Antibody Fv variants against a RelE/ParE family toxin

The starting design was a 238-residue antibody Fv, modelled with its VH and VL loops resting against a type II toxin-antitoxin system RelE/ParE family toxin from Actinomycetes. All structures and effects on binding described here were computed, not measured in a laboratory.

Target: MYRVVPDAETFEQVAALPVEALHHYAEVLAVLELQPWSGRPQHESNPGAAVRYWNFGPDGAGQAVYLILEEQREVHLLLVQWLA

Starting design: VH: EVQLLESGGGLVQPGGSLRLSCAASGFTFSDAAMSWVRQAPGKGLEWVSSITELPDLTYYADSVKGRFTISRDNSKNTLYLQMNSLRAEDTAVYYCARTQLGYPSEDNEEWVWGQGTTVTVSS VL: QAVLTQPASLSASPGASASLTCTLRSGFNVGSYNIYWYQQKPGSPPQYLLRYHSDSNKQQGSGVPSRFSGSKDASANAGILLISGLQSEDEADYYCMIRHGLSLVFGGGTKLTVL

This is the structural model for those sequences.
Amino acid sequence: MYRVVPDAETFEQVAALPVEALHHYAEVLAVLELQPWSGRPQHESNPGAAVRYWNFGPDGAGQAVYLILEEQREVHLLLVQWLA
Amino acid sequence: EVQLLESGGGLVQPGGSLRLSCAASGFTFSDAAMSWVRQAPGKGLEWVSSITELPDLTYYADSVKGRFTISRDNSKNTLYLQMNSLRAEDTAVYYCARTQLGYPSEDNEEWVWGQGTTVTVSS
Amino acid sequence: QAVLTQPASLSASPGASASLTCTLRSGFNVGSYNIYWYQQKPGSPPQYLLRYHSDSNKQQGSGVPSRFSGSKDASANAGILLISGLQSEDEADYYCMIRHGLSLVFGGGTKLTVL
């Protein structure tokens, strides 16, 4: 199981999420705690990339970008946004 | 064939600056995490800095933090290391490397090393 | 205290096997780390040999002979590079490396002499 680590900027981005996004965001956190490597790399030609993208919510309105530190079992959030 | 060619090394006085370049070919440069690793004369390998495929996501060894800046220009397939406030202990061969910073749980690219460029910091 | 410790030198005969160790400092658990191995010959850059995490999670470098293999000794808290069927061309310096947090950490290297 991985520990998801926000920084100050991503904490504020999460706090700014609209109410309808919150349960979708909670589902993303649960997935990242279990299988963060299932997110998409920025480029499909680098499937081992530590930077991953996870779309969430209806029509992919939300996006989480994160960095995986495998040896520490940590997921560091880099960006959380909702584009509805 | 993957190739990494470093340049920009030379003789510089303490407190001076140099910019190293690493020209990459034979792979999609914008996909790759890249690192600088140095080797002082007669010594072992020392990691200096890494950059992910995201140009703003950079990491540094404590010994160079605040003095060195890693960067990349994906349009030129080139990695850079800006070295400021150079000290005698920065004297080394500097290698450019294509690295895997992520978890190698799928088909992963192996590490590839350049030939190195020599930096000598001396009065 | 160094994070990774390698013996400074090792000698072995042609045709024999060499076992190069990379010991992690107390507080690190070798079972959690990918152990990367590099070969460096005099006057040349390092070359990637292999990565070992477990028998089901490892990678051989392109063109690296199968007589090079990785393993771990949990009781010694160490990664191991095994070179079997030693040849004169295997005489080189060998480095291990791990990722620790946001940093990459190299061992001090082992000079392997084939005599």

Numbering is sequential along each chain. Binder residues are marked VH or VL, and unmarked residues belong to the target.

VH D31 hydrogen-bonded to the loop carrying H43, S45 and N46. On the target's strands, VH E53 and VH L54 lay against V51 and VH L57 against L78, while VH Y103 met the helix residue W37. VL Y33, VL N34 and VL R99 gathered around E71, the VL G101 backbone hydrogen-bonded to Q72, and VL L102 rested on L69.

The thing to know about VH Y103T is that it greatly weakened the predicted interaction relative to the starting design. The tyrosine in CDR-H3 had leaned on W37, and with threonine the Fv could not be placed reliably. A short, branched side chain may have suited that surface poorly.

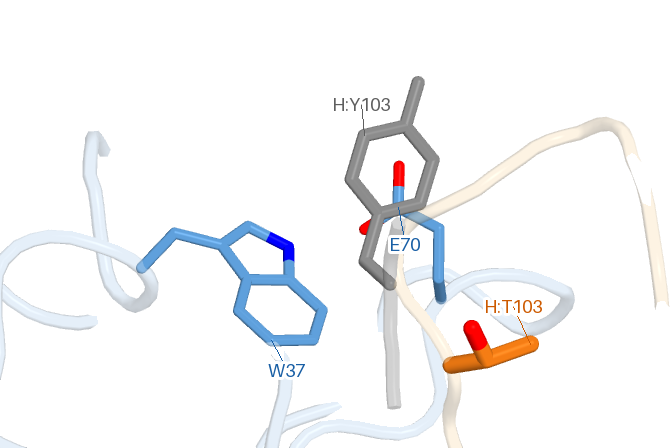
VH Y103T beside W37 and E70, with the old side chain gray, the new one orange and target residues blue. These views use one predicted model apiece and draw its polar contacts as dashes; the discussion ignores those that don't recur across predictions.

Our read on VH L57E + VH Y103M + VL L102Q was a large loss in predicted affinity. The original residues had touched L78, W37 and L69 respectively, and no dependable complex emerged without them. Making two hydrophobic contacts polar could have been costly, but the three effects could not be separated.

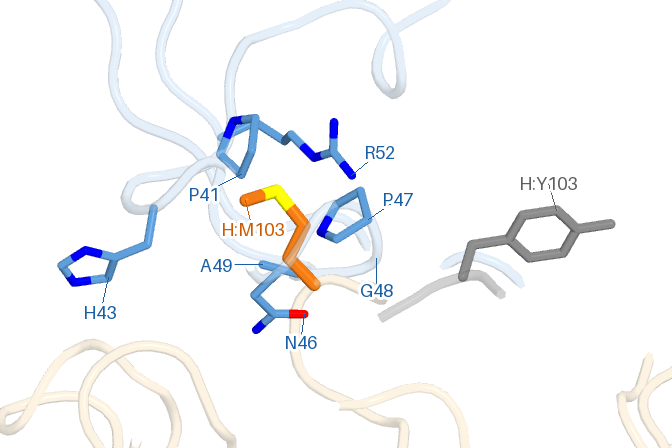
VH Y103M, laid onto the earlier design's pose, with target residues including H43, N46, G48 and R52.

Variant VH G102V behaved in the model as a severely compromised binder. The glycine had only grazed W37, G48, A49 and A50, and valine left the binding arrangement uncertain. There may have been little room for a side chain there.

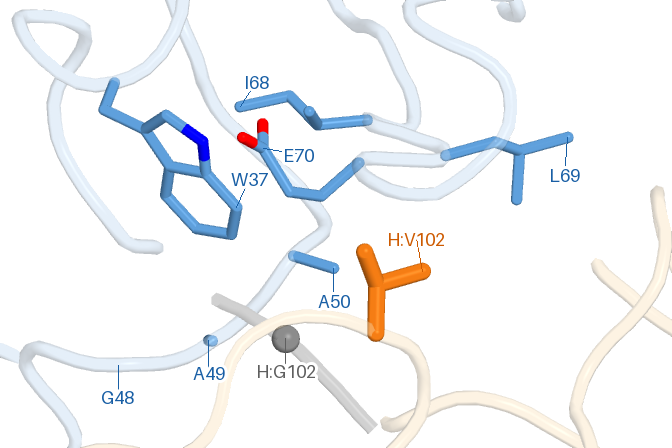
VH G102V with target residues including W37, G48, A49 and A50.

What mattered about VL N34D was that it sharply weakened the computed interaction. The asparagine in CDR-L1 had hydrogen-bonded to E71, whereas the variant found no convincing fit. Aspartate lacks the amide's hydrogen-bond donor and probably put like charges side by side.

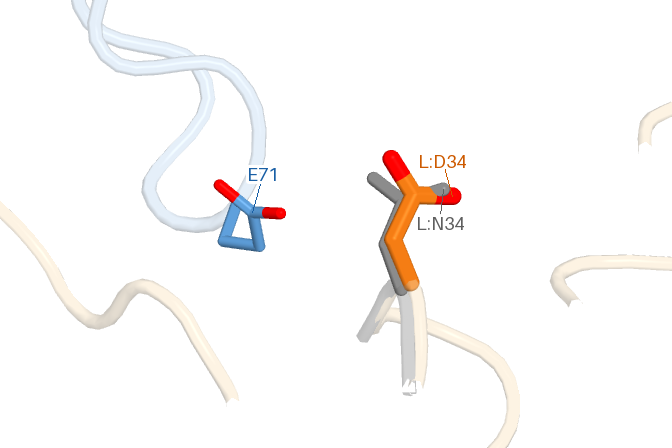
VL N34D, laid onto the earlier design's pose, with E71.

We read VH D31Q as a loss in predicted affinity. The aspartate had engaged H43, S45 and N46 from CDR-H1, but the glutamine variant could not be positioned with confidence. Its extra length may have spoiled the close fit to this loop.

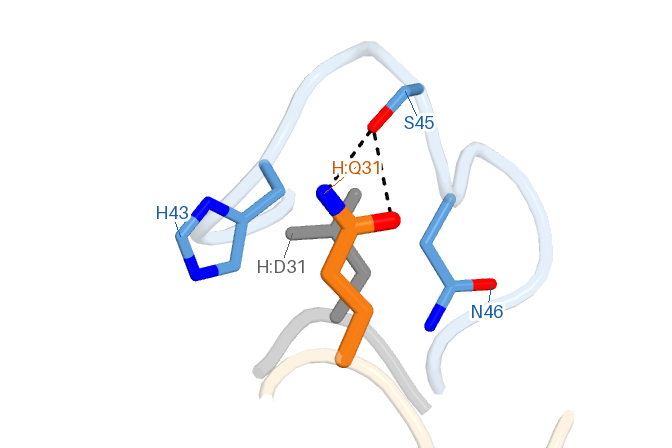
VH D31Q with H43, S45 and N46.

Variant VH G102S was predicted to be a compromised binder, though less so than the valine variant. No trustworthy arrangement replaced the glycine's light contact with W37 and the G48 loop. Even a small side chain seemed unwelcome, perhaps through crowding or because CDR-H3 needed glycine's backbone freedom.

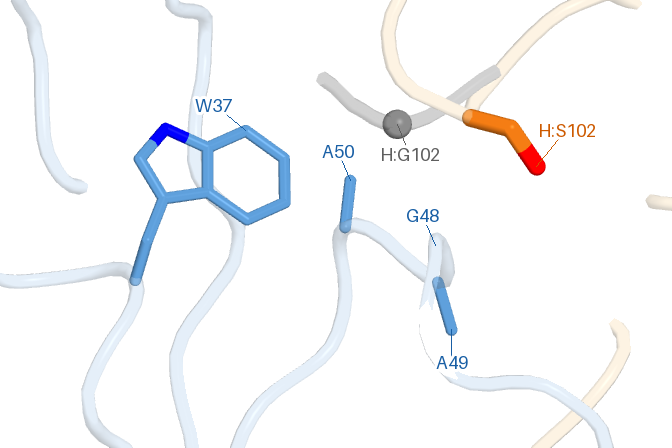
VH G102S with W37, G48, A49 and A50.

The thing to know about VH T52F + VH E106S + VL L102D is that it greatly strengthened the predicted interaction. It replaced the starting design as the current lead, and all three mutations were carried forward. VH T52 had merely brushed V51, whereas the phenylalanine packed against V51 and L67. VH position 106 made no lasting target contact before or after, and VL D102 largely gave up the leucine's contact with L69. Added hydrophobic packing from CDR-H2 was a plausible explanation, although no variant isolated it.

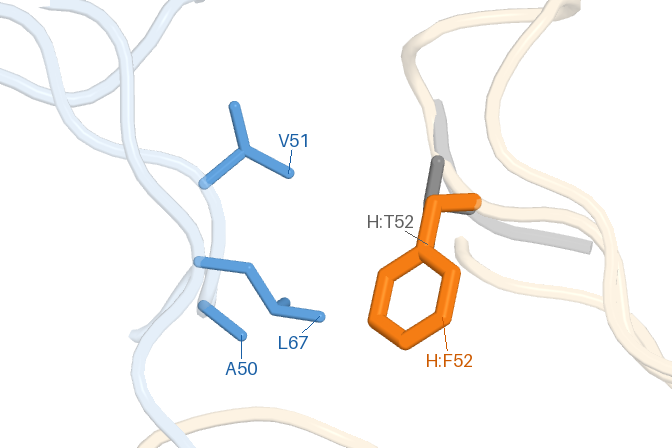
VH T52F with A50, V51 and L67.

Our read on VL D102F was a gain in predicted affinity, and it joined the current lead. Where aspartate had scarcely reached L69, phenylalanine lay against L67, L69 and H76. An aromatic ring presumably suited this largely nonpolar strand surface better than a carboxylate did.

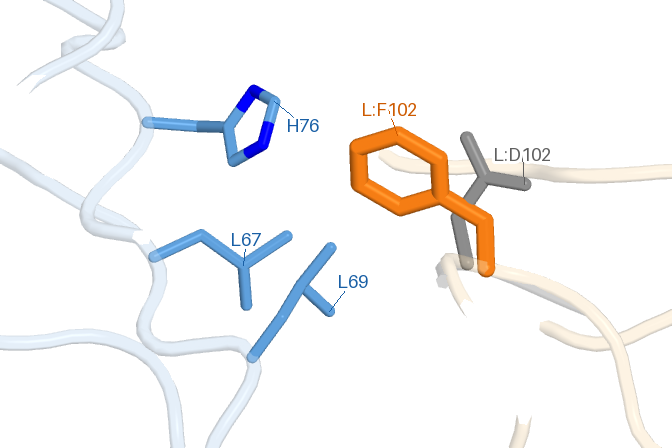
VL D102F with L67, L69 and H76.

Variant VH L54I + VL G101T + VL F102L behaved in the model as a much poorer binder than the current lead. The original residues had supplied packing on V51, a backbone hydrogen bond to Q72 and the ring contact with L67, L69 and H76. The variant gave no reliable complex. Altered branching, a stiffer backbone or the missing ring could each have contributed.

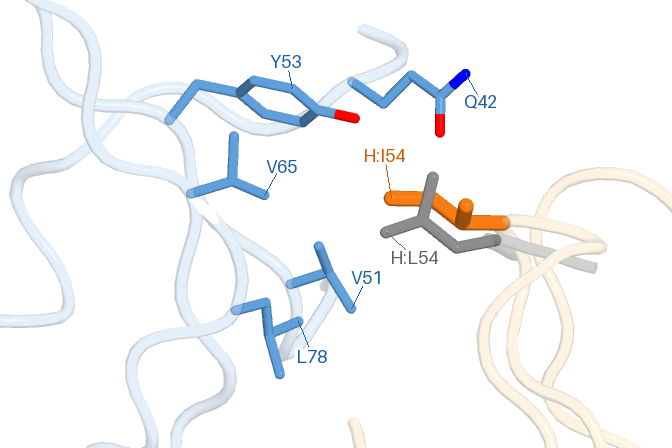
VH L54I with Q42, V51, Y53, V65 and L78.

The main point about VH Y103V was that it greatly weakened the modelled interaction. Valine kept the tyrosine's contacts in the current lead, touching W37 and G48 and making a backbone-to-backbone hydrogen bond with G48. The contacts therefore did not explain the loss.

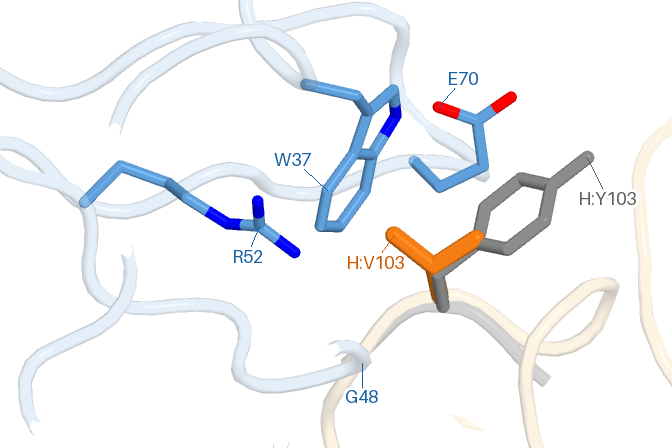
VH Y103V with W37, G48, R52 and E70.

We read VH E53W as a large drop in expected affinity. Glutamate had rested against V51, and with tryptophan the Fv's placement became uncertain. The bulky indole may not have fitted between CDR-H2 and the target.

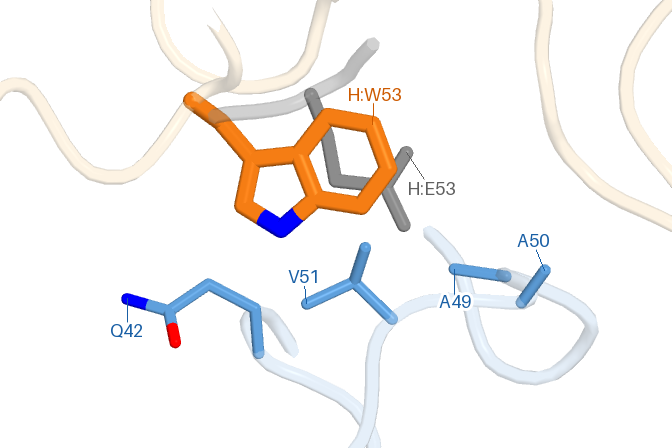
VH E53W with Q42, A49, A50 and V51.

Variant VH Y103T, this time made on the current lead, behaved as a compromised binder in the prediction. Threonine still touched W37 and G48, but the backbone hydrogen bond to G48 disappeared, as did the packing of VL R99 against E71. This suggested a shift reaching beyond CDR-H3.

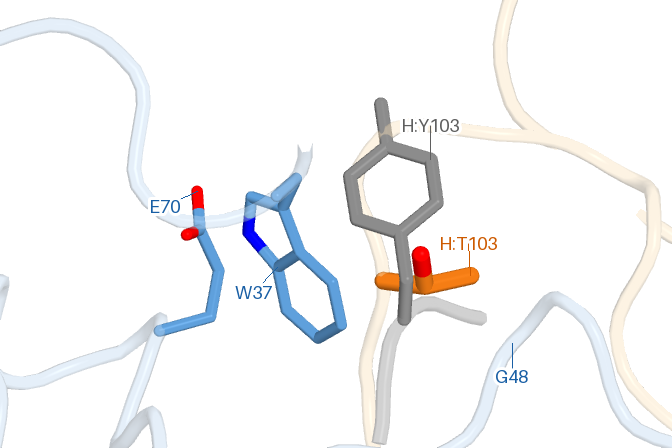
VH Y103T with W37, G48 and E70.

The thing to know about VL R99L is that it severely weakened the predicted interaction. The arginine in CDR-L3 had packed against E71 and formed a salt bridge with it, while leucine only skimmed E71 and Q72. Losing the charge pair was the likely cause.

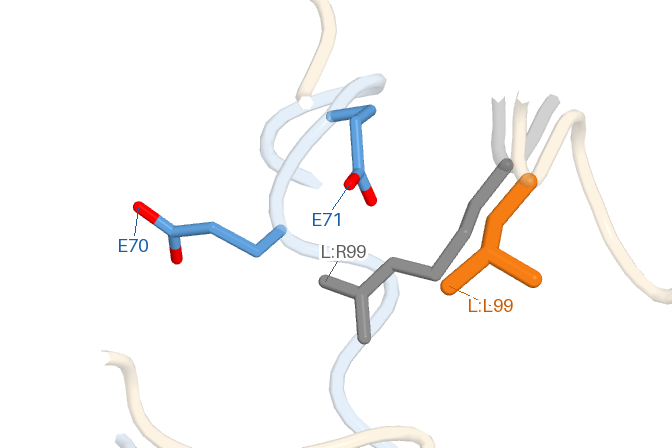
VL R99L with E70 and E71.

Our read on VL R99S was a large loss in computed affinity. Serine offered neither the reach nor the charge that arginine had brought to E71, and no credible complex formed. A small polar group was apparently no substitute for the salt bridge either.

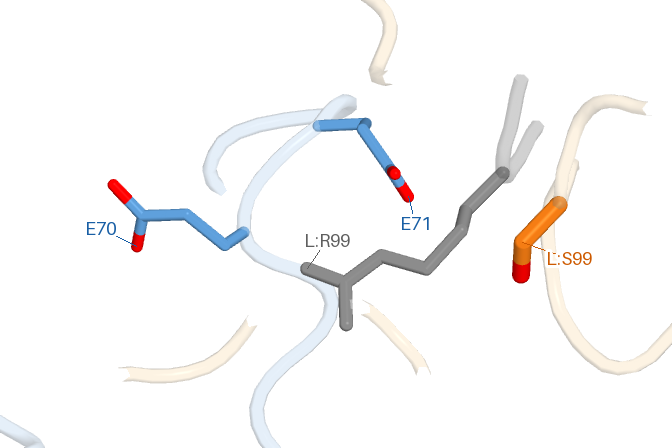
VL R99S with E70 and E71.

Variant VH Y103R behaved in the model as an improved binder and became the current lead. Arginine preserved the packing against W37 and G48 and the backbone hydrogen bond to G48, so no new contact at this position explained the gain. Its long side chain may have fitted better than the short, branched ones, and its charge may have complemented nearby E70, though no salt bridge was seen.

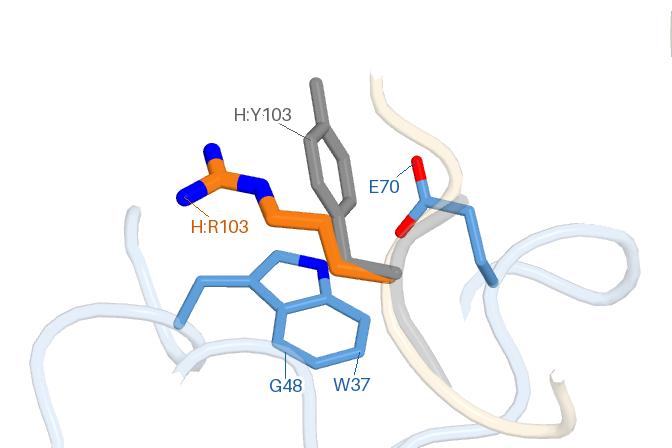
VH Y103R with W37, G48 and E70.

The main point about VH D31S was that it left the predicted interaction about the same, and it was not carried forward. Serine kept the H43 contact, the hydrogen bond to S45 and the backbone hydrogen bond to N46. Packing against N46 was lost, while VH S30 gained a backbone hydrogen bond to H43. Taken with the glutamine result, this suggested that a short polar side chain mattered more than charge.

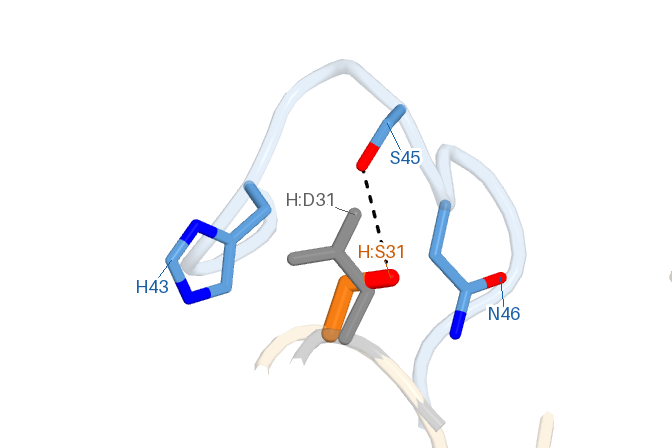
VH D31S with H43, S45 and N46.

The best design overall was VH T52F + VH Y103R + VH E106S + VL L102F relative to the start. It was predicted to bind far better than the starting design, and its interface was modelled with confidence.

Final design: VH: EVQLLESGGGLVQPGGSLRLSCAASGFTFSDAAMSWVRQAPGKGLEWVSSIFELPDLTYYADSVKGRFTISRDNSKNTLYLQMNSLRAEDTAVYYCARTQLGRPSSDNEEWVWGQGTTVTVSS VL: QAVLTQPASLSASPGASASLTCTLRSGFNVGSYNIYWYQQKPGSPPQYLLRYHSDSNKQQGSGVPSRFSGSKDASANAGILLISGLQSEDEADYYCMIRHGFSLVFGGGTKLTVL

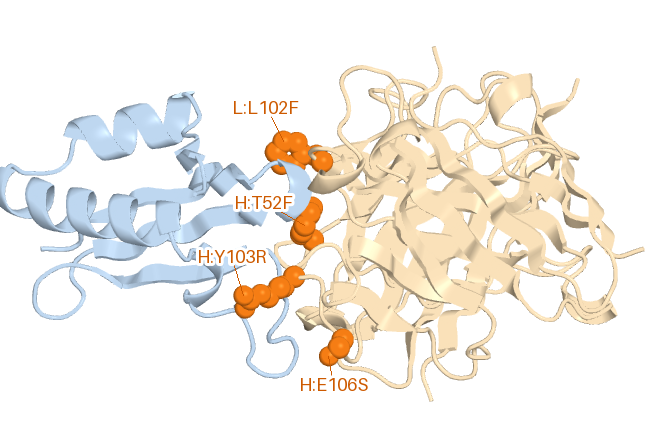
The whole final complex, with the target pale blue, the binder pale orange and side chains that differ from the start as orange spheres.

The predictions favored hydrophobic cover over the target's strands, with polar partners around it. In the final design, VH F52 packed against A50 and L67, and VL F102 against L67, L69 and H76. VH E53 and VH L54 covered V51, and VH L57 covered L78. At E71, the preferred partners were a long positive side chain at VL 99 and a neutral hydrogen-bond donor at VL 34, while VL Y33, VL H100 and the VL G101 backbone hydrogen-bonded to Q72.

Near W37 and G48, the predictions favored glycine at VH 102 and arginine, ahead of tyrosine, at VH 103. The H43 loop accepted a short polar residue, aspartate or serine, at VH 31. The changes to avoid were adding a side chain at VH 102, short branched residues at VH 103, tryptophan at VH 53, glutamine at VH 31, a negative charge at VL 34 and removing the arginine at VL 99.